A tryptophan on a strand is the landmark of this site on a bacterial nucleotidyl transferase of the AbiEii/AbiGii toxin family. The binder is a 124-residue nanobody. All structures and effects on binding described here are computed, not measured in a laboratory.

Target sequence: MPDGPWQGLFRHALTLIDEIRIHGTANPFWTFGGGTVLMLRYGHRMSKDIDIFVPNPQYLGYVKSRISDAASDITTDYEEHAEFVKLVLPDGEIDFVVSRNLTTPGFDEWTLMDHPMKVETAAEIVAKKMWHRGDRPTARDLFDLSLVIEREPDSLMAAGGVPDSPSRNLSANPGRAPRFPAAALQ

Starting nanobody: QVQLVESGGGLVQPGGSLRLSCAASGFTLDNYLMGWFRQDPGKEREFVAALKAKLGITAYADSVKGRFTISRDNAKNTLYLQMNNPKPEDTAVYYCARGRMYGNMYKASTYDYWGQGTQVTVSS

Modelled complex:
Amino acid sequence: MPDGPWQGLFRHALTLIDEIRIHGTANPFWTFGGGTVLMLRYGHRMSKDIDIFVPNPQYLGYVKSRISDAASDITTDYEEHAEFVKLVLPDGEIDFVVSRNLTTPGFDEWTLMDHPMKVETAAEIVAKKMWHRGDRPTARDLFDLSLVIEREPDSLMAAGGVPDSPSRNLSANPGRAPRFPAAALQ
Amino acid sequence: QVQLVESGGGLVQPGGSLRLSCAASGFTLDNYLMGWFRQDPGKEREFVAALKAKLGITAYADSVKGRFTISRDNAKNTLYLQMNNPKPEDTAVYYCARGRMYGNMYKASTYDYWGQGTQVTVSS
Repeated sequence: MPDGPWQGLFRHALTLIDEIRIHGTANPFWTFGGGTVLMLRYGHRMSKDIDIFVPNPQYLGYVKSRISDAASDITTDYEEHAEFVKLVLPDGEIDFVVSRNLTTPGFDEWTLMDHPMKVETAAEIVAKKMWHRGDRPTARDLFDLSLVIEREPDSLMAAGGVPDSPSRNLSANPGRAPRFPAAALQ
Repeated sequence: QVQLVESGGGLVQPGGSLRLSCAASGFTLDNYLMGWFRQDPGKEREFVAALKAKLGITAYADSVKGRFTISRDNAKNTLYLQMNNPKPEDTAVYYCARGRMYGNMYKASTYDYWGQGTQVTVSS
């Protein structure tokens, strides 16, 4: 297995997930997602940052460097917000983000680095990018969306009913929330 | 010349076990996406399991999780499917397949080389 910065960051992410398990709740639900999972699926671009999604904002308390000795031993450089914690390391970032699955089931089950885990589907990854960055996608978001349109068009068509809650950068009207138009999904 | 030859199929009792083998030649297993699919007559091939050995990834269809294990032996360049606790619905022709490392591992269209298949029959 070729090493890269994502593997080292991911080992740290697993340590932080153990903080939730040890000090919070046994068997916490979480998924591994974002651009690094797309890279593992399709190899379409380099990605190193680790995105971990959790359903409960109380989980974020266990991964803050101010609170957790394990987190502080990894890094003291972090951003704390109500719905995410970002840990900053020299090799990249580990994000813990409060989010529910937007598609069903939203994940596949892999064994990766000898750990069974839930990894986001390609459709879920792009759905979350559109949910959080709606009208203002980054160049990487558009590249990732184009890949998924090309490689998994049927999965995107099935996901076209993403819930109506808008991203923070969009109108408060739920009927105007970001959606995958059927023509763009083809 | 790329070849995949399945063996080890046959009749098995529910709750027993069976190990399928897929001898590969003309390429190194670890450099490719490897998969097992199965097929009933008149139906499309159904995903069973996949291995991306270079990336350390394995994945299984929900219907076989906890019962089947995909593995390989580099010295023999051979892929395996260990079938524990088989059920009558596991009865099918099983195919070994090779695809590019990157692609949708769950879709048969990702795979470009296929074996001839080996029949597995789970008696009721």

Numbering runs sequentially along each chain rather than by an antibody scheme. Each variant is made from, and compared with, the incumbent, the best design so far.

Is the I57V/A59R variant, with two replacements in CDR2, a better binder than the starting design?

Prediction: No, it is a far poorer binder. The binder's I57 originally rests against the target's W110 and L112, while A59 only grazes E109 and W110. The variant has no reliable pose. Valine may leave a hydrophobic gap, or arginine may crowd the strand, but the two effects cannot be separated.

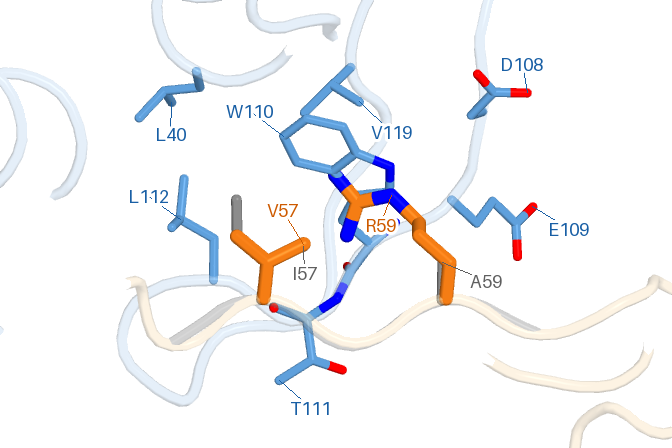
I57V/A59R laid onto the earlier pose near target E109, W110 and L112, with old side chains gray, new ones orange and target residues blue. Here and below, any dashes link polar atoms that lie close in one sampled model; the description keeps to bonds found in a majority of the models.

If Y106I were made in CDR3, would the nanobody lose grip on the target?

Prediction: Yes, its grip would loosen greatly. Y106 lies against the target's D108 and hydrogen-bonds to W110. Isoleucine has neither the ring nor the hydroxyl, which probably explains why no convincing complex forms.

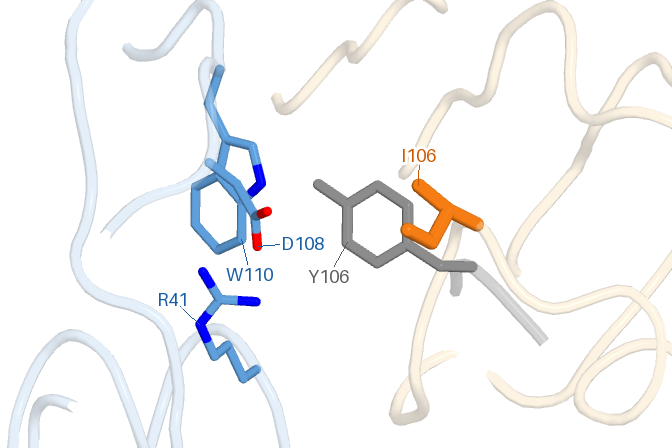
Y106I beside target R41, D108 and W110.

Does G103Y/M105V, in CDR3, improve affinity?

Prediction: No, affinity drops. The binder's position 103 trades a backbone hydrogen bond with the target's R41 for packing against R151, and position 105 loses its contact with W110. New contacts do not compensate: binder Y102 hydrogen-bonds to target R151, N104 meets E152, and K107 forms a salt bridge with D154.

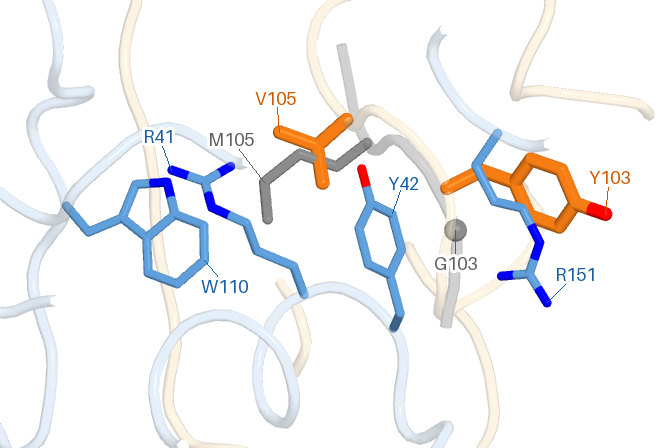
G103Y/M105V with target R41, W110 and R151.

Would the CDR2 variant K52W bind better or worse than the incumbent?

Prediction: Far worse. K52 hydrogen-bonds to the backbone of the target's helical residues L40 and R41. With tryptophan, the nanobody cannot be placed with confidence, plausibly because a bulky ring cannot reach carbonyls as a slender, flexible lysine does.

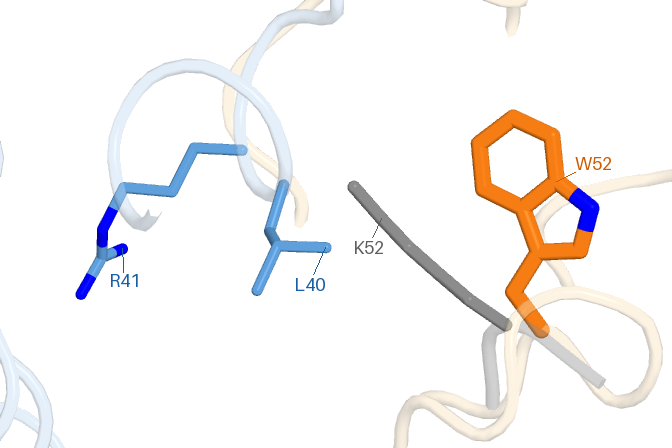
K52W laid onto the earlier pose beside target L40 and R41.

Does Y102V, in CDR3, make a better binder than the incumbent?

Prediction: No, a much poorer one. Y102 covers the target's Y42 and G43, whereas the valine variant finds no dependable placement. Either the lost ring or valine's branching close to the backbone could be responsible.

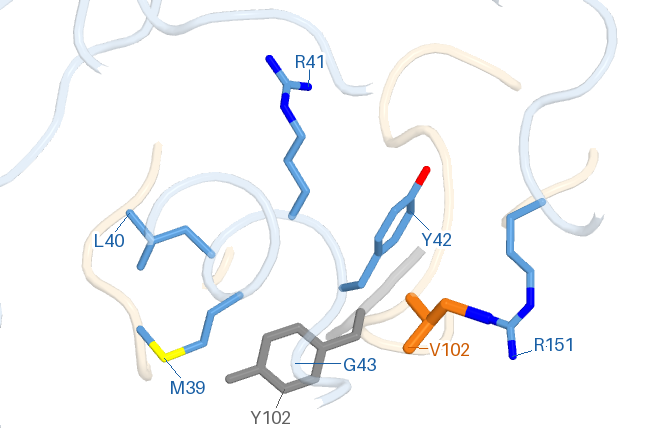
Y102V near target Y42, G43 and R151.

With Y106K, would the nanobody lose grip?

Prediction: Yes, its grip would loosen sharply. Tyrosine's contacts with the target's D108 and W110 give way to an uncertain pose. Lysine might seem a natural partner for aspartate, but charge apparently cannot stand in for the ring and hydroxyl.

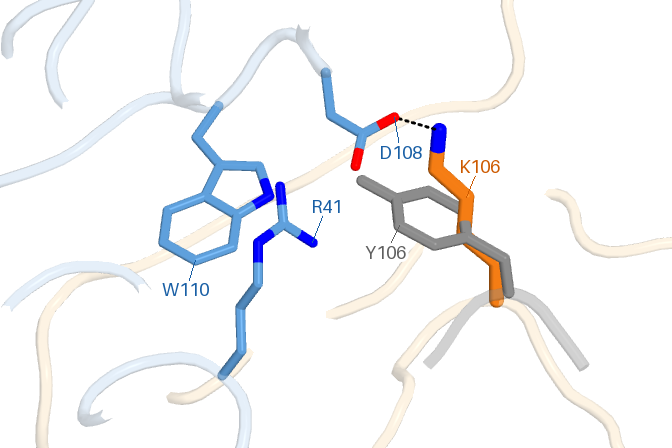
Y106K beside target R41, D108 and W110.

Does the CDR2 replacement T58Q improve affinity?

Prediction: Yes, affinity improves, and T58Q is carried forward. Glutamine keeps the backbone hydrogen bond with the target's T111 and adds packing against it, probably through its longer reach. Binder G56 also gains a backbone bond with target M113, although I57 loses contact with L112 and G103 loses its bond to R41.

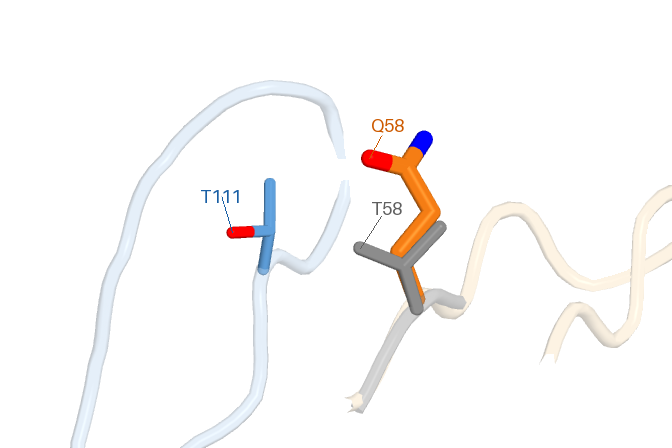
T58Q beside target T111.

Would Q58F bind better or worse than the new incumbent?

Prediction: Neither; about the same, so glutamine stays. Phenylalanine retains the backbone bond to the target's T111 but not the packing, and the bond from binder G56 to target M113 disappears. The contacts do not explain why these losses cost so little.

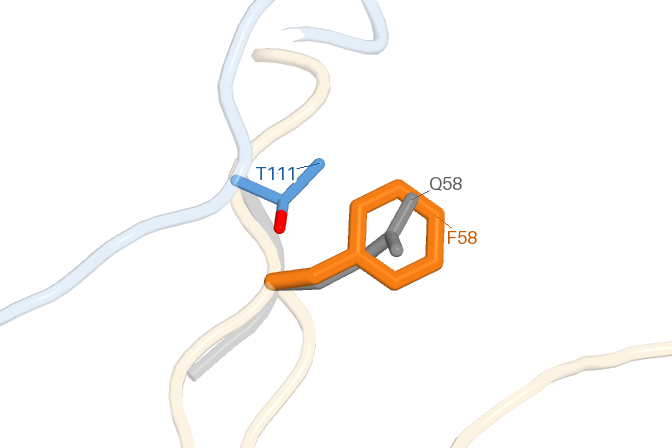
Q58F beside target T111.

Is the I57L variant a better binder than the incumbent?

Prediction: No, it is a far poorer binder. I57 sits against the target's W110, while leucine yields no trustworthy pose. The two side chains are equal in size and branch differently, suggesting that shape matters here as well as hydrophobicity.

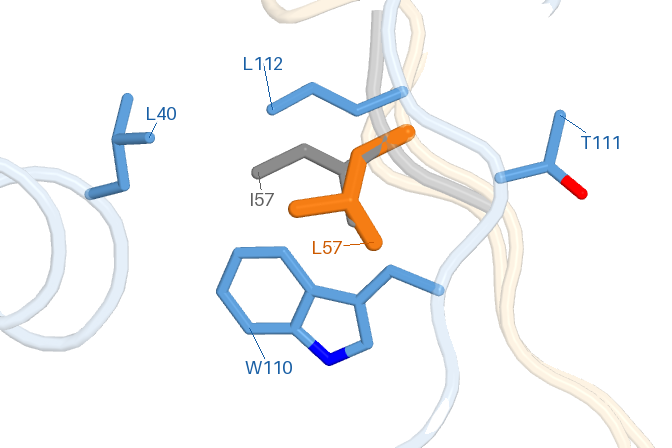
I57L among target L40, W110, T111 and L112.

If G56N were made in CDR2, would the nanobody lose grip?

Prediction: No, its grip would tighten, and G56N joins the incumbent. Asparagine preserves the backbone bond with the target's M113 and also packs against that residue, while binder I57 regains target L112. A small side chain seems to fill space that glycine leaves empty.

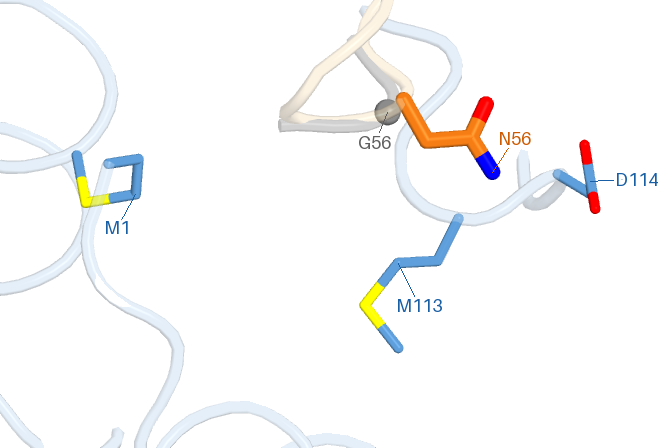
G56N with target M1, M113 and D114.

Does Q58M/Y106V improve affinity?

Prediction: No, affinity drops steeply. Methionine keeps both of glutamine's interactions with the target's T111, but valine loses tyrosine's hold on D108 and W110, and binder N56 stops packing against target M113. Earlier results at position 106 make valine the likelier cause, though this pair does not isolate it.

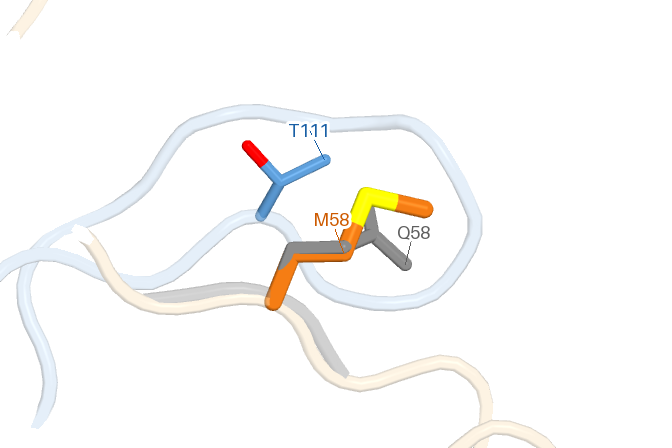
Q58M beside target T111.

Would N31D/R100D, in CDR1 and CDR3 respectively, bind better or worse than the incumbent?

Prediction: Better, and both replacements are kept. The binder's R100 sits near the target's R151, two positive charges together. Neither new aspartate makes a lasting contact, and neither does the original N31. Relief of repulsion is a reasonable inference, but neither replacement is tested alone.

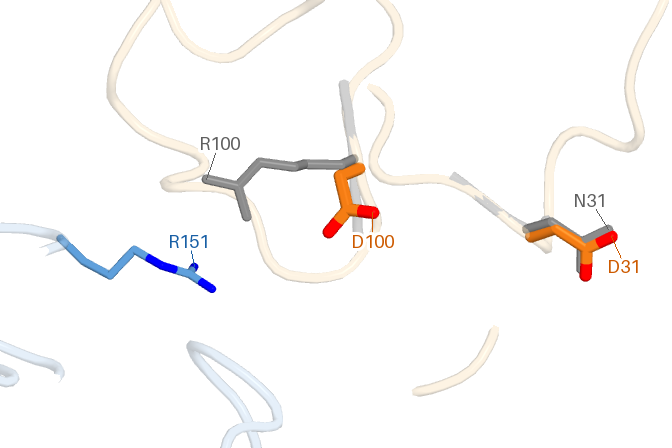
N31D/R100D with target R151.

Is the Y102G variant a better binder than the incumbent?

Prediction: No, they are on par, and tyrosine stays. By now Y102 touches the target's M1, Y42 and G43 and makes a backbone hydrogen bond to R151. Glycine keeps only that bond, while binder N56 picks up target M1. The ring therefore looks dispensable here. Valine's earlier result may reflect its branching, or the different design it was tested in.

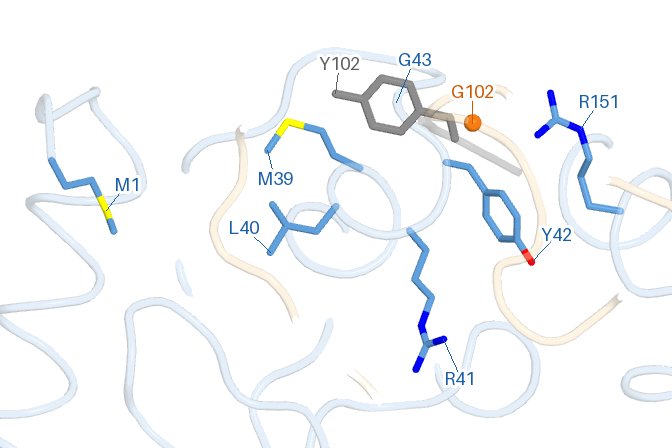
Y102G near target M1, Y42, G43 and R151.

With L55A in CDR2, would the nanobody lose grip?

Prediction: Yes, its grip would loosen. Leucine nestles against the target's M1, whereas alanine only brushes M1 and L112. A methyl group is probably too short to maintain this hydrophobic contact.

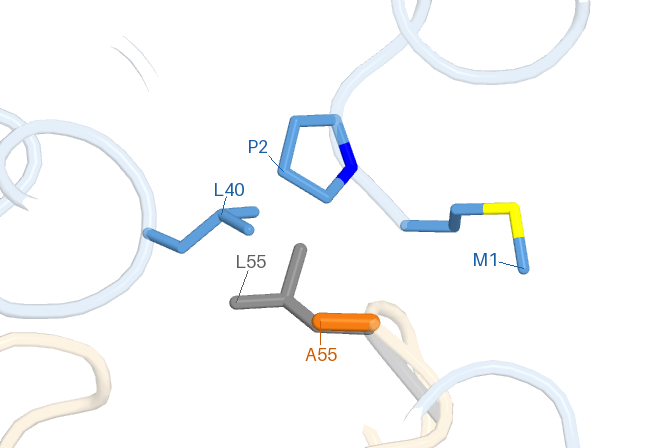
L55A near target M1, P2 and L40.

Does A59S/Y106L improve affinity?

Prediction: No, affinity falls a long way. Serine, like alanine, merely skims the target's E109 and W110. Leucine scarcely reaches the target's D108 and loses tyrosine's hydrogen bond to W110. The contacts point to position 106, although a contribution from serine cannot be excluded.

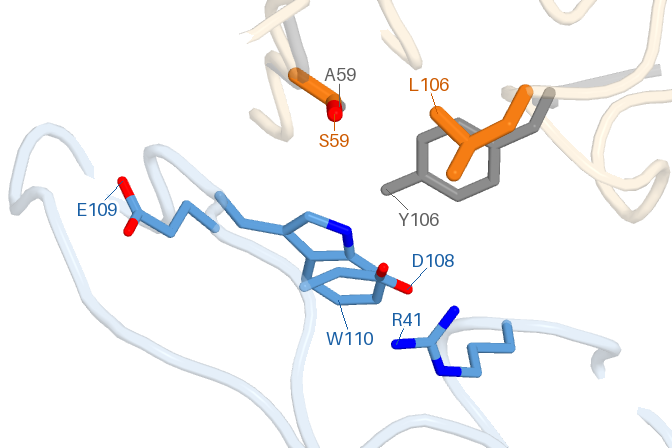
A59S/Y106L with target D108, E109 and W110.

Would G103L bind better or worse than the incumbent?

Prediction: Worse. G103 makes only glancing contact with the target's R41 and Y42, while leucine leans against R151. As with the earlier variant carrying tyrosine here, the added packing brings no net benefit, perhaps because the loop needs glycine's small size or flexibility.

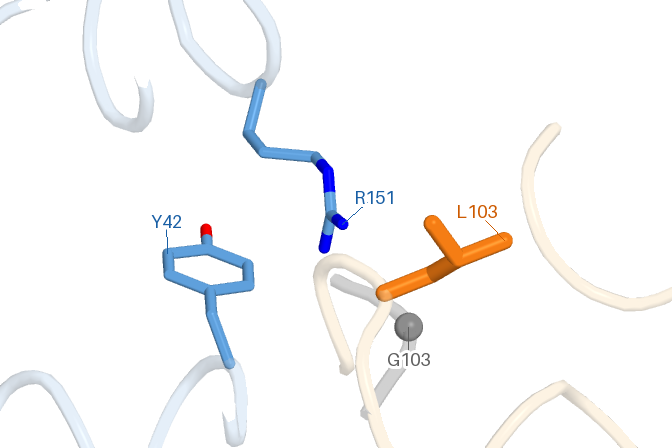
G103L beside target Y42 and R151.

The best design overall carries N31D/G56N/T58Q/R100D. It is predicted to bind far better than the start, with a confidently modelled interface.

Final nanobody: QVQLVESGGGLVQPGGSLRLSCAASGFTLDDYLMGWFRQDPGKEREFVAALKAKLNIQAYADSVKGRFTISRDNAKNTLYLQMNNPKPEDTAVYYCARGDMYGNMYKASTYDYWGQGTQVTVSS

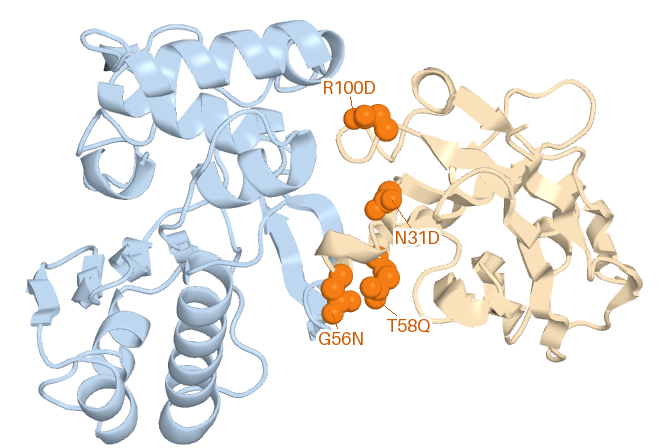
The final complex, with the target pale blue, the binder pale orange and side chains that differ from the start as orange spheres.

The predictions favor a binder whose CDR2 pairs backbone to backbone with the target's T111 and M113. Asparagine at binder position 56 and glutamine at 58 add packing to those bonds, though phenylalanine does about as well at 58. Around them, the favored residues are K52 for the backbone of target L40 and R41, L55 for target M1, and I57 for target W110 and L112.

In CDR3, they favor tyrosine at 106, against target D108 and W110, and glycine at 103. Binder M105 also covers W110, and framework K65 forms a salt bridge with target E109, but neither is tested alone. Aspartates at 31 and 100 are favored as a pair, plausibly because positive charge near the target's R151 is unwelcome.

The predictions argue against aliphatic residues or lysine at binder position 106, bulk at 103, valine at 102, tryptophan at 52, alanine at 55, and even the seemingly conservative leucine at 57.